The binder covered a surface of the thiamine biosynthesis protein ThiS, from Eubacteriales, made up of the last strand, its glycine-rich tail and the neighbouring loops and helical turns. Aromatic and aliphatic side chains lay there alongside acidic residues and exposed backbone. Every structure and binding effect described here was computed, and none was measured.

Target sequence: MTVTINGKQNTFEQELTVQELLEKAHVELQEYVTVQVNDEILKRENFDSTTIRDGDRVEFLYYMGGGC

Starting minibinder, 90 residues: SRLRNMIIRILEEGIANPNTSEEDRARQRRALRLVRSGRYSVVMQEPDEDNPPEPKYPPPWQHLAGLEPEVEAPVMARGRRYYIRVFPPQ

In silico complex, binder last:
């Protein structure tokens, strides 16, 4: 399986859920990360149930609001 | 917050990195000041390139779409490439 992560191709032995991908990619502060799959924002509640497939594009993003 | 602290550490590592150009270092220093103030919104990407395309802005971040960032800073830290955009307060 070949997945583009943050613009760089990666290979995995099998299909992964988004949650598994976050763990394998050693993403810091997973409670704060926003995940895009094929240019669509994935809700955090769906991380465990969404499968990354061959040819998918995944991006990890962080959004922080300015304080008042 | 833990995210703000992570962003601060990333910027500090980039500023301290001897391989960072002075142009990039100046951008990183400005971004660090703004992030530390706590008044600015920040969007961070982990791109494969130095000038990544602007990401989508989902709720509650829709107001950032079309805004010009105060500063954009590429950063090499922790063996990873980051791109940090800092937006003016509303």
């Amino acid at each position: 399986m070949t997945v583009t992560i943050n613009g760089k191709q990666n290979t995995f032995e099998q299909e992964l859920t988004v949650q598994e991908l976050l763990e394998k990619a050693h993403v810091e502060l997973q409670e704060y990360v926003t995940v895009q799959v094929n240019d669509e924002i994935l809700k955090r509640e769906n991380f465990d149930s969404t499968t990354i497939r061959d040819g998918d594009r995944v991006e990890f993003l962080y959004y922080m609001g300015g304080g008042c | 917050s833990r995210l703000r602290n992570m962003i601060i550490r990333i910027l500090e590592e980039g500023i301290a990195n001897p391989n960072t150009s002075e142009e990039d270092r100046a951008r990183q220093r400005r971004a660090l000041r703004l992030v530390r103030s706590g008044r600015y919104s920040v969007v961070m990407q982990e791109p494969d390139e130095d000038n990544p395309p602007e990401p989508k802005y989902p709720p509650p971040w829709q107001h950032l779409a079309g805004l010009e960032p105060e500063v954009e800073a590429p950063v090499m830290a922790r063996g990873r490439r980051y791109y940090i955009r800092v937006f003016p307060p509303q």

In the starting model, the binder's first strand paired with the target's last, with Val42 and Met44 making backbone hydrogen bonds to target Met64 and Tyr62. The binder's first helix rested on target Leu29, Tyr32, Tyr62 and Met64, and a long loop lay over target Tyr63. Each variant was made from, and compared with, the best design up to that point, called the parent sequence.

The first variant was Met6Phe/Glu46Tyr/Asp48Ser. Met6, in the first helix, had rested on target Glu28 and Leu29. Glu46, in the first strand, and Asp48, in the following loop, had hydrogen-bonded to target Asn6. The predicted verdict on binding was an improvement, and this became the parent sequence. Phe6 also reached target Tyr62, Tyr46 lay against target Val27 and Tyr62, and Ser48 only grazed Asn6. Fuller burial of nonpolar surface plausibly helped, though no replacement could be credited alone.

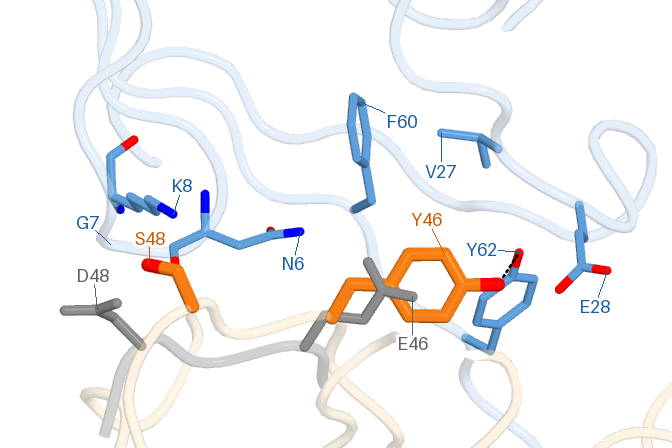
Glu46Tyr/Asp48Ser near target Asn6, Val27 and Tyr62, with old side chains gray, new ones orange and target residues blue. Here and below, any dashes link polar atoms that lie close in one sampled model; the text counts only contacts that most of the models share.

Ser41Ala changed a first-strand residue that had brushed target Met64, Gly65 and Gly66. On this replacement, the prediction was that binding was essentially unaffected, and the parent sequence stayed. Alanine made the same faint contacts, suggesting that the hydroxyl had contributed little.

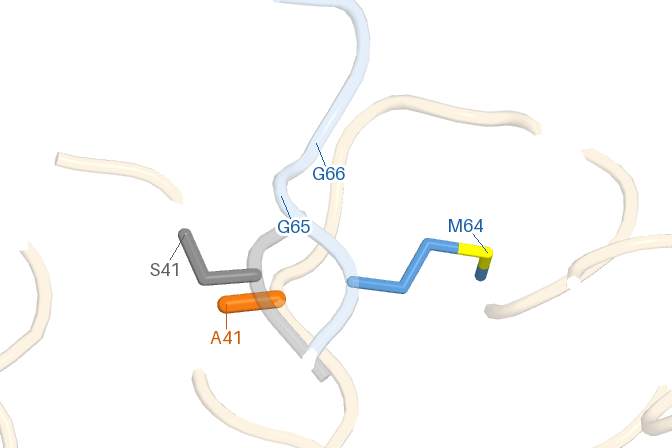
Ser41Ala beside target Met64, Gly65 and Gly66.

Pro47Val fell just past the first strand, where proline had scarcely met target Asn6. By the model's reckoning, the variant was a stronger binder, and it became the parent sequence. Valine's contact was equally slight, but binder Leu3 now leaned on target Leu29, and binder Tyr46 exchanged a hydrogen bond to Asn6 for packing. The benefit was probably indirect, since valine suits an extended backbone and has the amide hydrogen that proline lacks.

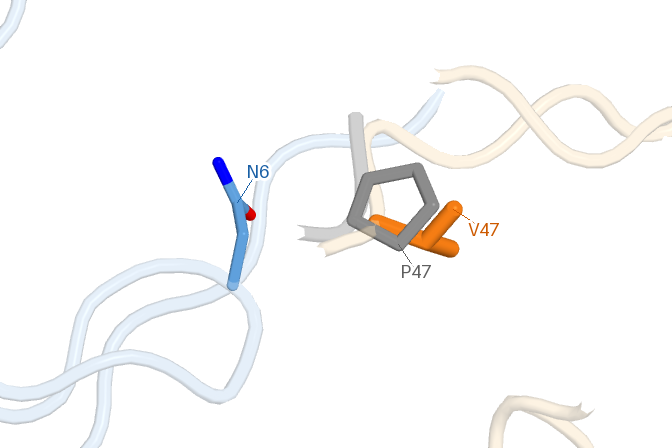
Pro47Val beside target Asn6.

Met44Tyr altered a strand residue that had both paired with the backbone of target Tyr62 and packed against it. It registered as a large regression in predicted binding and was dropped. Tyrosine kept those contacts, but binder Phe6 lost target Tyr62 and binder Leu3 lost target Leu29. A rigid ring may have crowded the helix where flexible methionine had fitted.

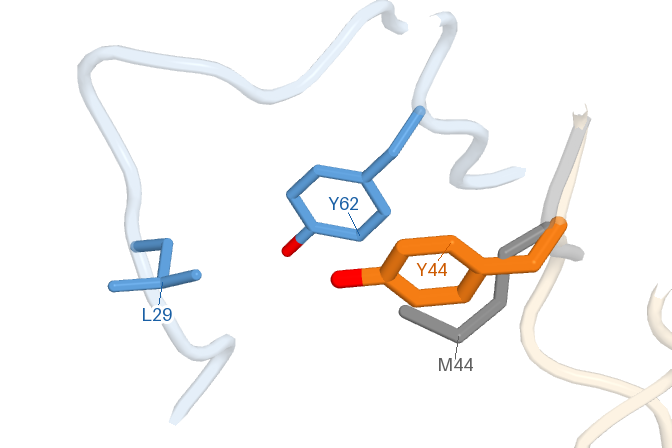
Met44Tyr with target Leu29 and Tyr62.

Ser48Trp replaced a loop serine that by now hydrogen-bonded to the backbone of target Asn6 through both main chain and side chain. For this variant, modelled affinity fell steeply, so serine was retained. Tryptophan lay against target Asn6 and Lys8 and bonded to the backbone of Ile5, but the bonds to Asn6 were gone. Its bulk likely prevented the close approach they required.

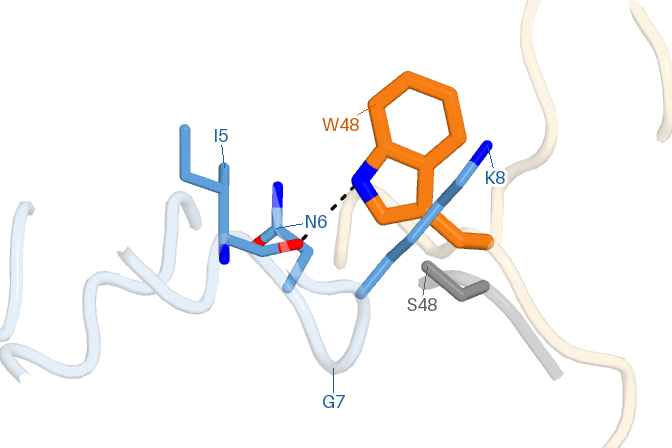
Ser48Trp with target Ile5, Asn6, Gly7 and Lys8.

Ile7Val/Tyr46Phe/Val47Leu/Arg78Pro came next. Helical Ile7 had touched target Met64, Val47 had grazed Asn6, and loop residue Arg78 had formed a salt bridge with Glu28. Tyr46 had sat among target Asn6, Phe60 and Tyr62, hydrogen-bonding to Glu28, Phe60 and Tyr62. What happened to predicted binding was that it went far down, and the variant was discarded. Val7 and Pro78 had no lasting contact, Leu47 stayed marginal, and Phe46 held only target Phe60. The losses were too scattered to assign to one replacement.

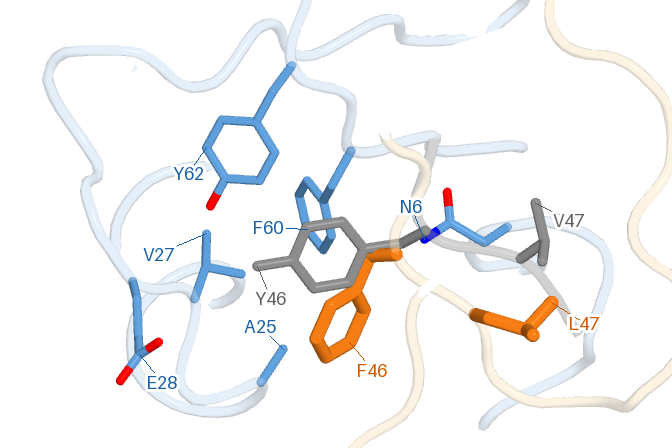
Tyr46Phe/Val47Leu near target Asn6, Glu28, Phe60 and Tyr62.

Arg80His lay in the third strand, from which arginine had hydrogen-bonded to the backbone of target Ala25 and His26. The computed verdict was improved binding, and histidine was carried forward. It kept the bond to His26, while binder Tyr46 gained contact with target Val27. A compact polar side chain may have served this stretch of backbone with less crowding, although the contacts did not clearly explain the gain.

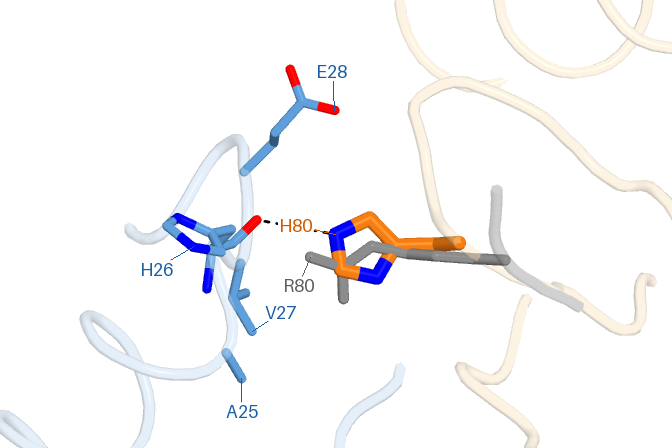
Arg80His with target Ala25, His26, Val27 and Glu28.

Phe6Met/Ile7Pro/Arg9Gln/Tyr46Arg changed the first helix and strand together. Phe6 had covered target Glu28, Leu29 and Tyr62, Ile7 had met Met64, Arg9 had skimmed Glu28, and Tyr46 had packed among Asn6, Val27, Phe60 and Tyr62. Here predicted binding suffered badly, and the parent sequence stood. Met6 fell short of Tyr62, Gln9 made no stable contact, and Arg46 gave up the packing while bonding to the backbone of target Ala25 and His26. Lost nonpolar contact and a proline within the helix were both plausible causes.

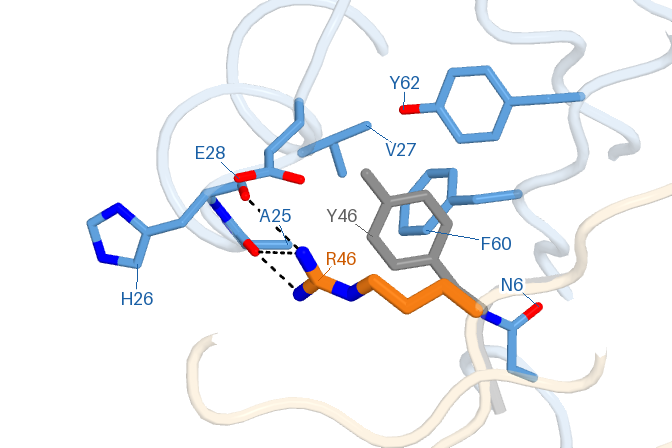
Tyr46Arg near target Asn6, Ala25, His26 and Phe60.

Glu54Pro changed a loop residue that had no persistent contact with the target. The model reckoned the variant about as good a binder as the parent sequence, which was kept. Proline also stayed clear of the target, and new contacts from binder Lys56 to target Gln36 and binder Tyr57 to target Tyr63 apparently counted for little.

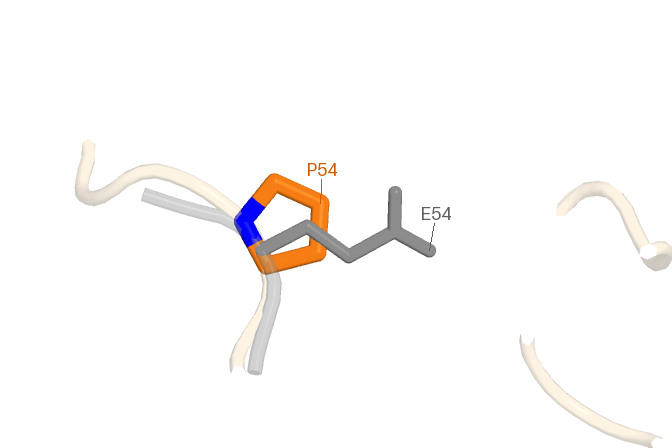
Glu54Pro, with no target residue near enough to be drawn.

Leu3Phe enlarged a helix residue seated among target Leu29, Tyr32, Tyr62 and Met64. It came out as a regression in computed binding and was not kept. Phenylalanine held those partners and added target Tyr63, but binder Arg2 came away from target Tyr32. The ring may have been too bulky to let the helix sit as before.

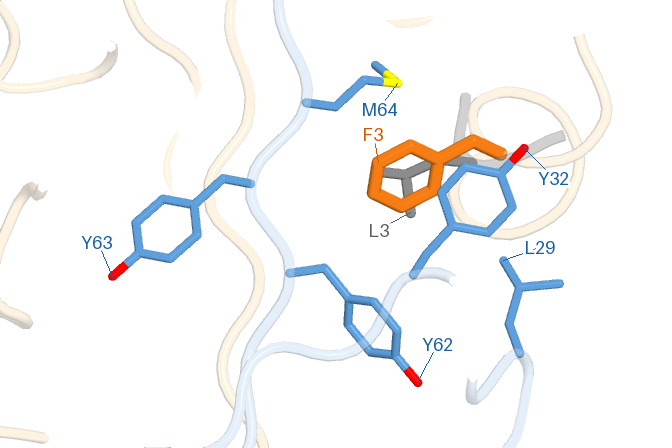
Leu3Phe among target Leu29, Tyr32, Tyr62, Tyr63 and Met64.

Ser41Ala/Val43Phe/Tyr46Ile/Glu54Pro mostly altered the first strand. Ser41 had bonded to the backbone of target Gly66, Val43 had rested on Tyr63, Tyr46 had occupied the patch of Asn6, Val27, Phe60 and Tyr62, and Glu54 had stood clear. For this variant, predicted affinity rose, and all four replacements entered the parent sequence. Ala41 met target Gly65, Phe43 lay on Tyr63, and Pro54 remained apart. Ile46 kept the packing and the backbone pairing with Phe60, so tyrosine's side-chain hydrogen bonds appeared dispensable. Ser41Ala and Glu54Pro had each been neutral alone, which pointed toward position 43 or 46 without isolating either.

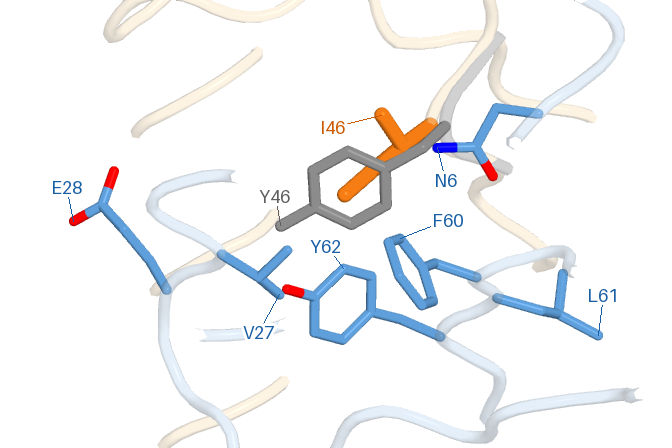
Tyr46Ile among target Asn6, Val27, Phe60 and Tyr62.

Val35Leu lengthened a second-helix residue that had not reliably reached the target. With it, expected binding stayed put, and so did the parent sequence. Leucine reached target Met64 while binder Val42 lost its packing there, so one contact may simply have displaced another.

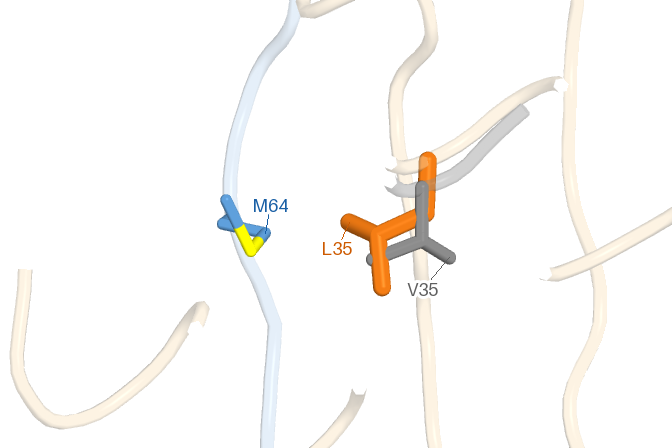
Val35Leu beside target Met64.

Ala41Ser/Phe43Val/Val47Gly changed residues that had touched target Gly65, Tyr63 and, faintly, Asn6. The modelled verdict was much worse binding, and the variant was set aside. Ser41 regained its bond to target Gly66, Val43 still met Tyr63, and Gly47 remained peripheral. Because Ser41 and Val43 had served in earlier parent sequences, suspicion fell on glycine loosening the end of the strand, though the reversions could have contributed.

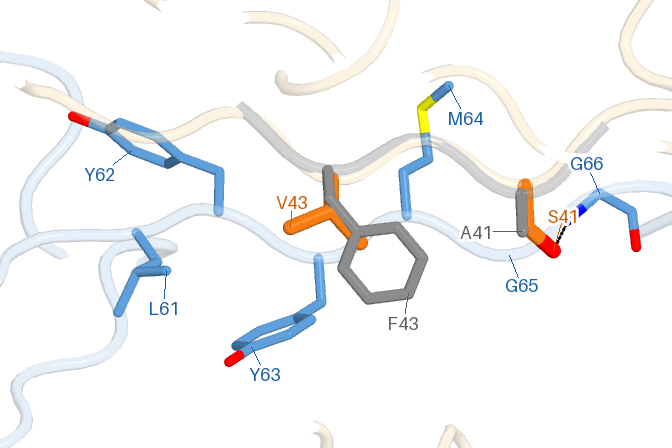
Ala41Ser/Phe43Val along target Leu61 through Gly66.

In Arg2Met/Phe6Asn/Met44Leu/Arg78Tyr, the outgoing Arg2 and Arg78 had formed salt bridges with target Glu31 and Glu28, while Phe6 and Met44 had both pressed on target Tyr62. On this combination, the prediction was that binding suffered heavily, and nothing was carried forward. Both salt bridges vanished and Asn6 of the binder kept only target Leu29, whereas Leu44 preserved methionine's contacts. Lost charge pairing and thinner helix packing probably acted together.

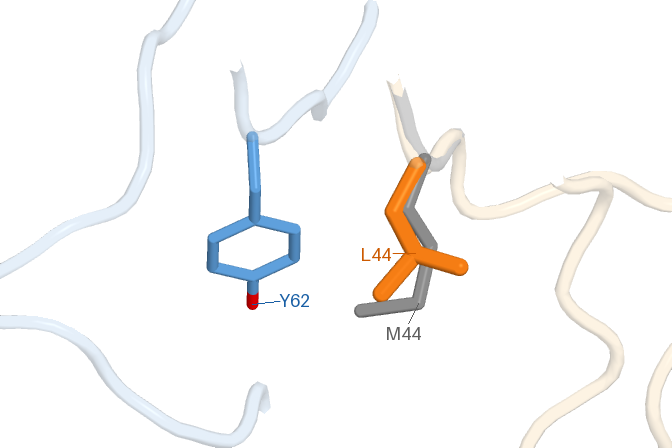
Met44Leu beside target Tyr62.

Val47Pro restored the starting residue where valine had only skimmed target Asn6. By the model's reckoning, this was a far weaker binder, and valine stayed. Proline's own contact was just as faint, but binder Ile46 lost target Asn6 and Val27, and binder Pro55 lost target Leu61. Together with the earlier opposite replacement, this suggested that position 47 mattered by setting the backbone for its neighbours.

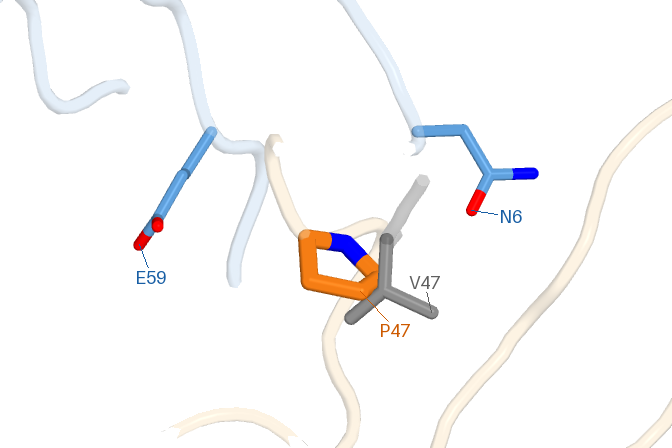
Val47Pro near target Asn6 and Glu59, with the old binder laid onto the new pose.

Tyr40His changed the loop residue just before the first strand, which had lightly touched target Met64, Gly65 and Gly66. It registered as a regression in predicted binding, leaving the parent sequence unchanged. Histidine made similarly glancing contacts, extending to target Gly67, and these did not explain the decline.

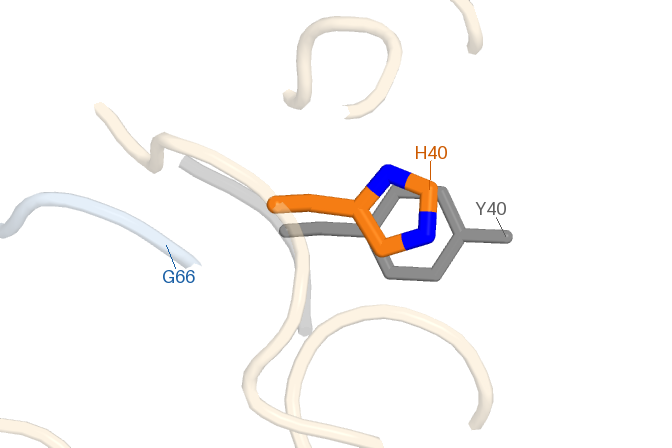
Tyr40His beside target Gly66.

Arg2Pro/Leu3Tyr/Tyr40Phe/Ile46Phe followed. Arg2 had engaged target Glu31 and Tyr32, Leu3 had sat against Tyr32, Tyr62 and Met64, Tyr40 had brushed the tail, and Ile46 had filled the patch around Phe60. For this variant, computed affinity fell sharply, and it was dropped. Pro2 could not form the salt bridge, and Tyr3 exchanged target Tyr62 for Tyr63. Phe40 gained a backbone bond to target Gly66 and Phe46 kept isoleucine's partners, making the helix replacements the likelier, though unproven, cause.

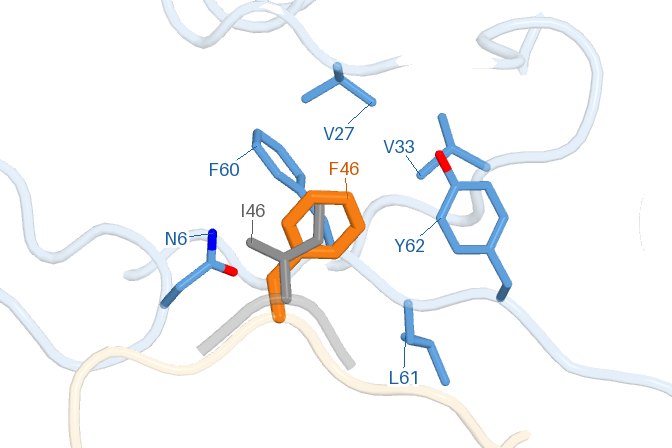
Ile46Phe among target Asn6, Val27, Val33, Phe60 and Tyr62.

Arg78Tyr, this time alone, replaced the loop arginine that had lain against target Glu28 and paired with its charge. What happened to modelled binding was that it went down, so arginine remained. Tyrosine hardly reached Glu28, consistent with a useful salt bridge for which a neutral ring could not substitute.

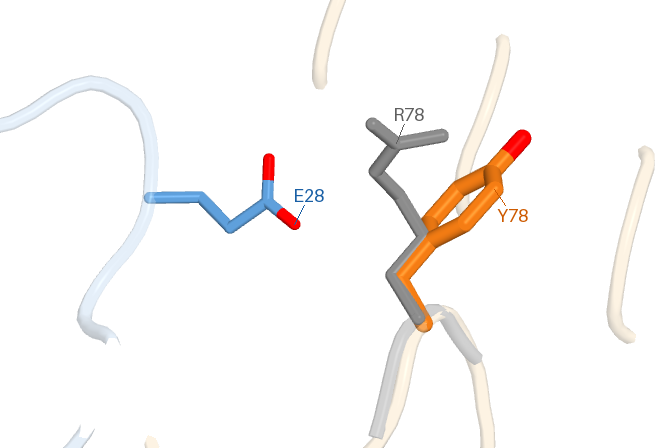
Arg78Tyr beside target Glu28.

Leu3Ala/Phe43Asp/Lys56Ala/Arg78Ile spanned helix, strand and loops. Leu3 had contacted target Tyr32, Tyr62 and Met64, Phe43 had covered Tyr63, Lys56 had met Gln36 and Asp39, and Arg78 had paired with Glu28. The predicted verdict was greatly worsened binding, and the variant was discarded. Ala3 kept only faint contacts, Asp43 put a charge against target Tyr63, Ala56 lost Asp39, and Ile78 lost Glu28. Any of these could have hurt, and a new salt bridge from binder Arg9 to target Glu28 evidently did not compensate.

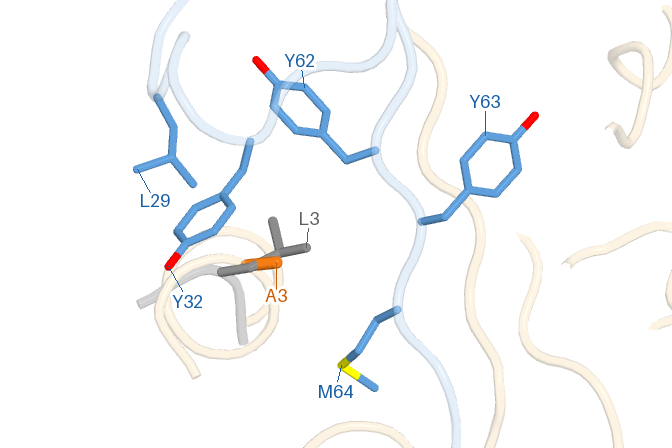
Leu3Ala among target Leu29, Tyr32, Tyr62, Tyr63 and Met64.

The best design overall was the parent sequence carrying Met6Phe/Ser41Ala/Val43Phe/Glu46Ile/Pro47Val/Asp48Ser/Glu54Pro/Arg80His. It was predicted to bind far better than the starting design, and its interface was modelled with confidence.

Final sequence: SRLRNFIIRILEEGIANPNTSEEDRARQRRALRLVRSGRYAVFMQIVSEDNPPPPKYPPPWQHLAGLEPEVEAPVMARGHRYYIRVFPPQ

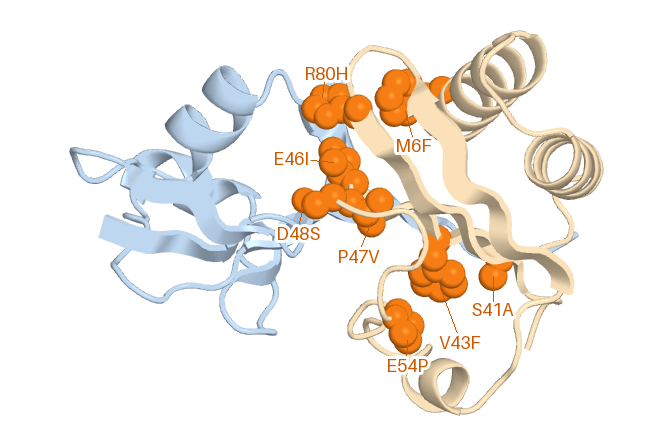
The whole final complex, with the target pale blue, the binder pale orange and side chains that differ from the start as orange spheres.

The predictions favored a binder strand paired with the target's last strand, with positions 42, 44 and 46 bonded to the backbone of target Met64, Tyr62 and Phe60. Along it, the best design had phenylalanine at 43 over target Tyr63, flexible methionine at 44, and isoleucine at 46 against target Val27, Phe60 and Tyr62, a site that also accepted tyrosine. Just beyond, the predictions favored valine at 47, apparently for backbone shape, and a small serine at 48 bonding to target Asn6. On the helix, leucine at 3 and phenylalanine at 6 covered the nonpolar surface around target Tyr62. At the rim, arginines at 2 and 78 paired with target Glu31 and Glu28, and histidine at 80 bonded to the backbone of target Ala25 and His26. The evidence for positions 2, 6, 43 and 46 came only from combined replacements.

The predictions went against aromatic bulk at binder positions 3, 44 and 48, proline at 47, histidine at 40 and loss of the positive charge at 78. Less certainly, they also disfavored glycine at 47 and proline in the first helix.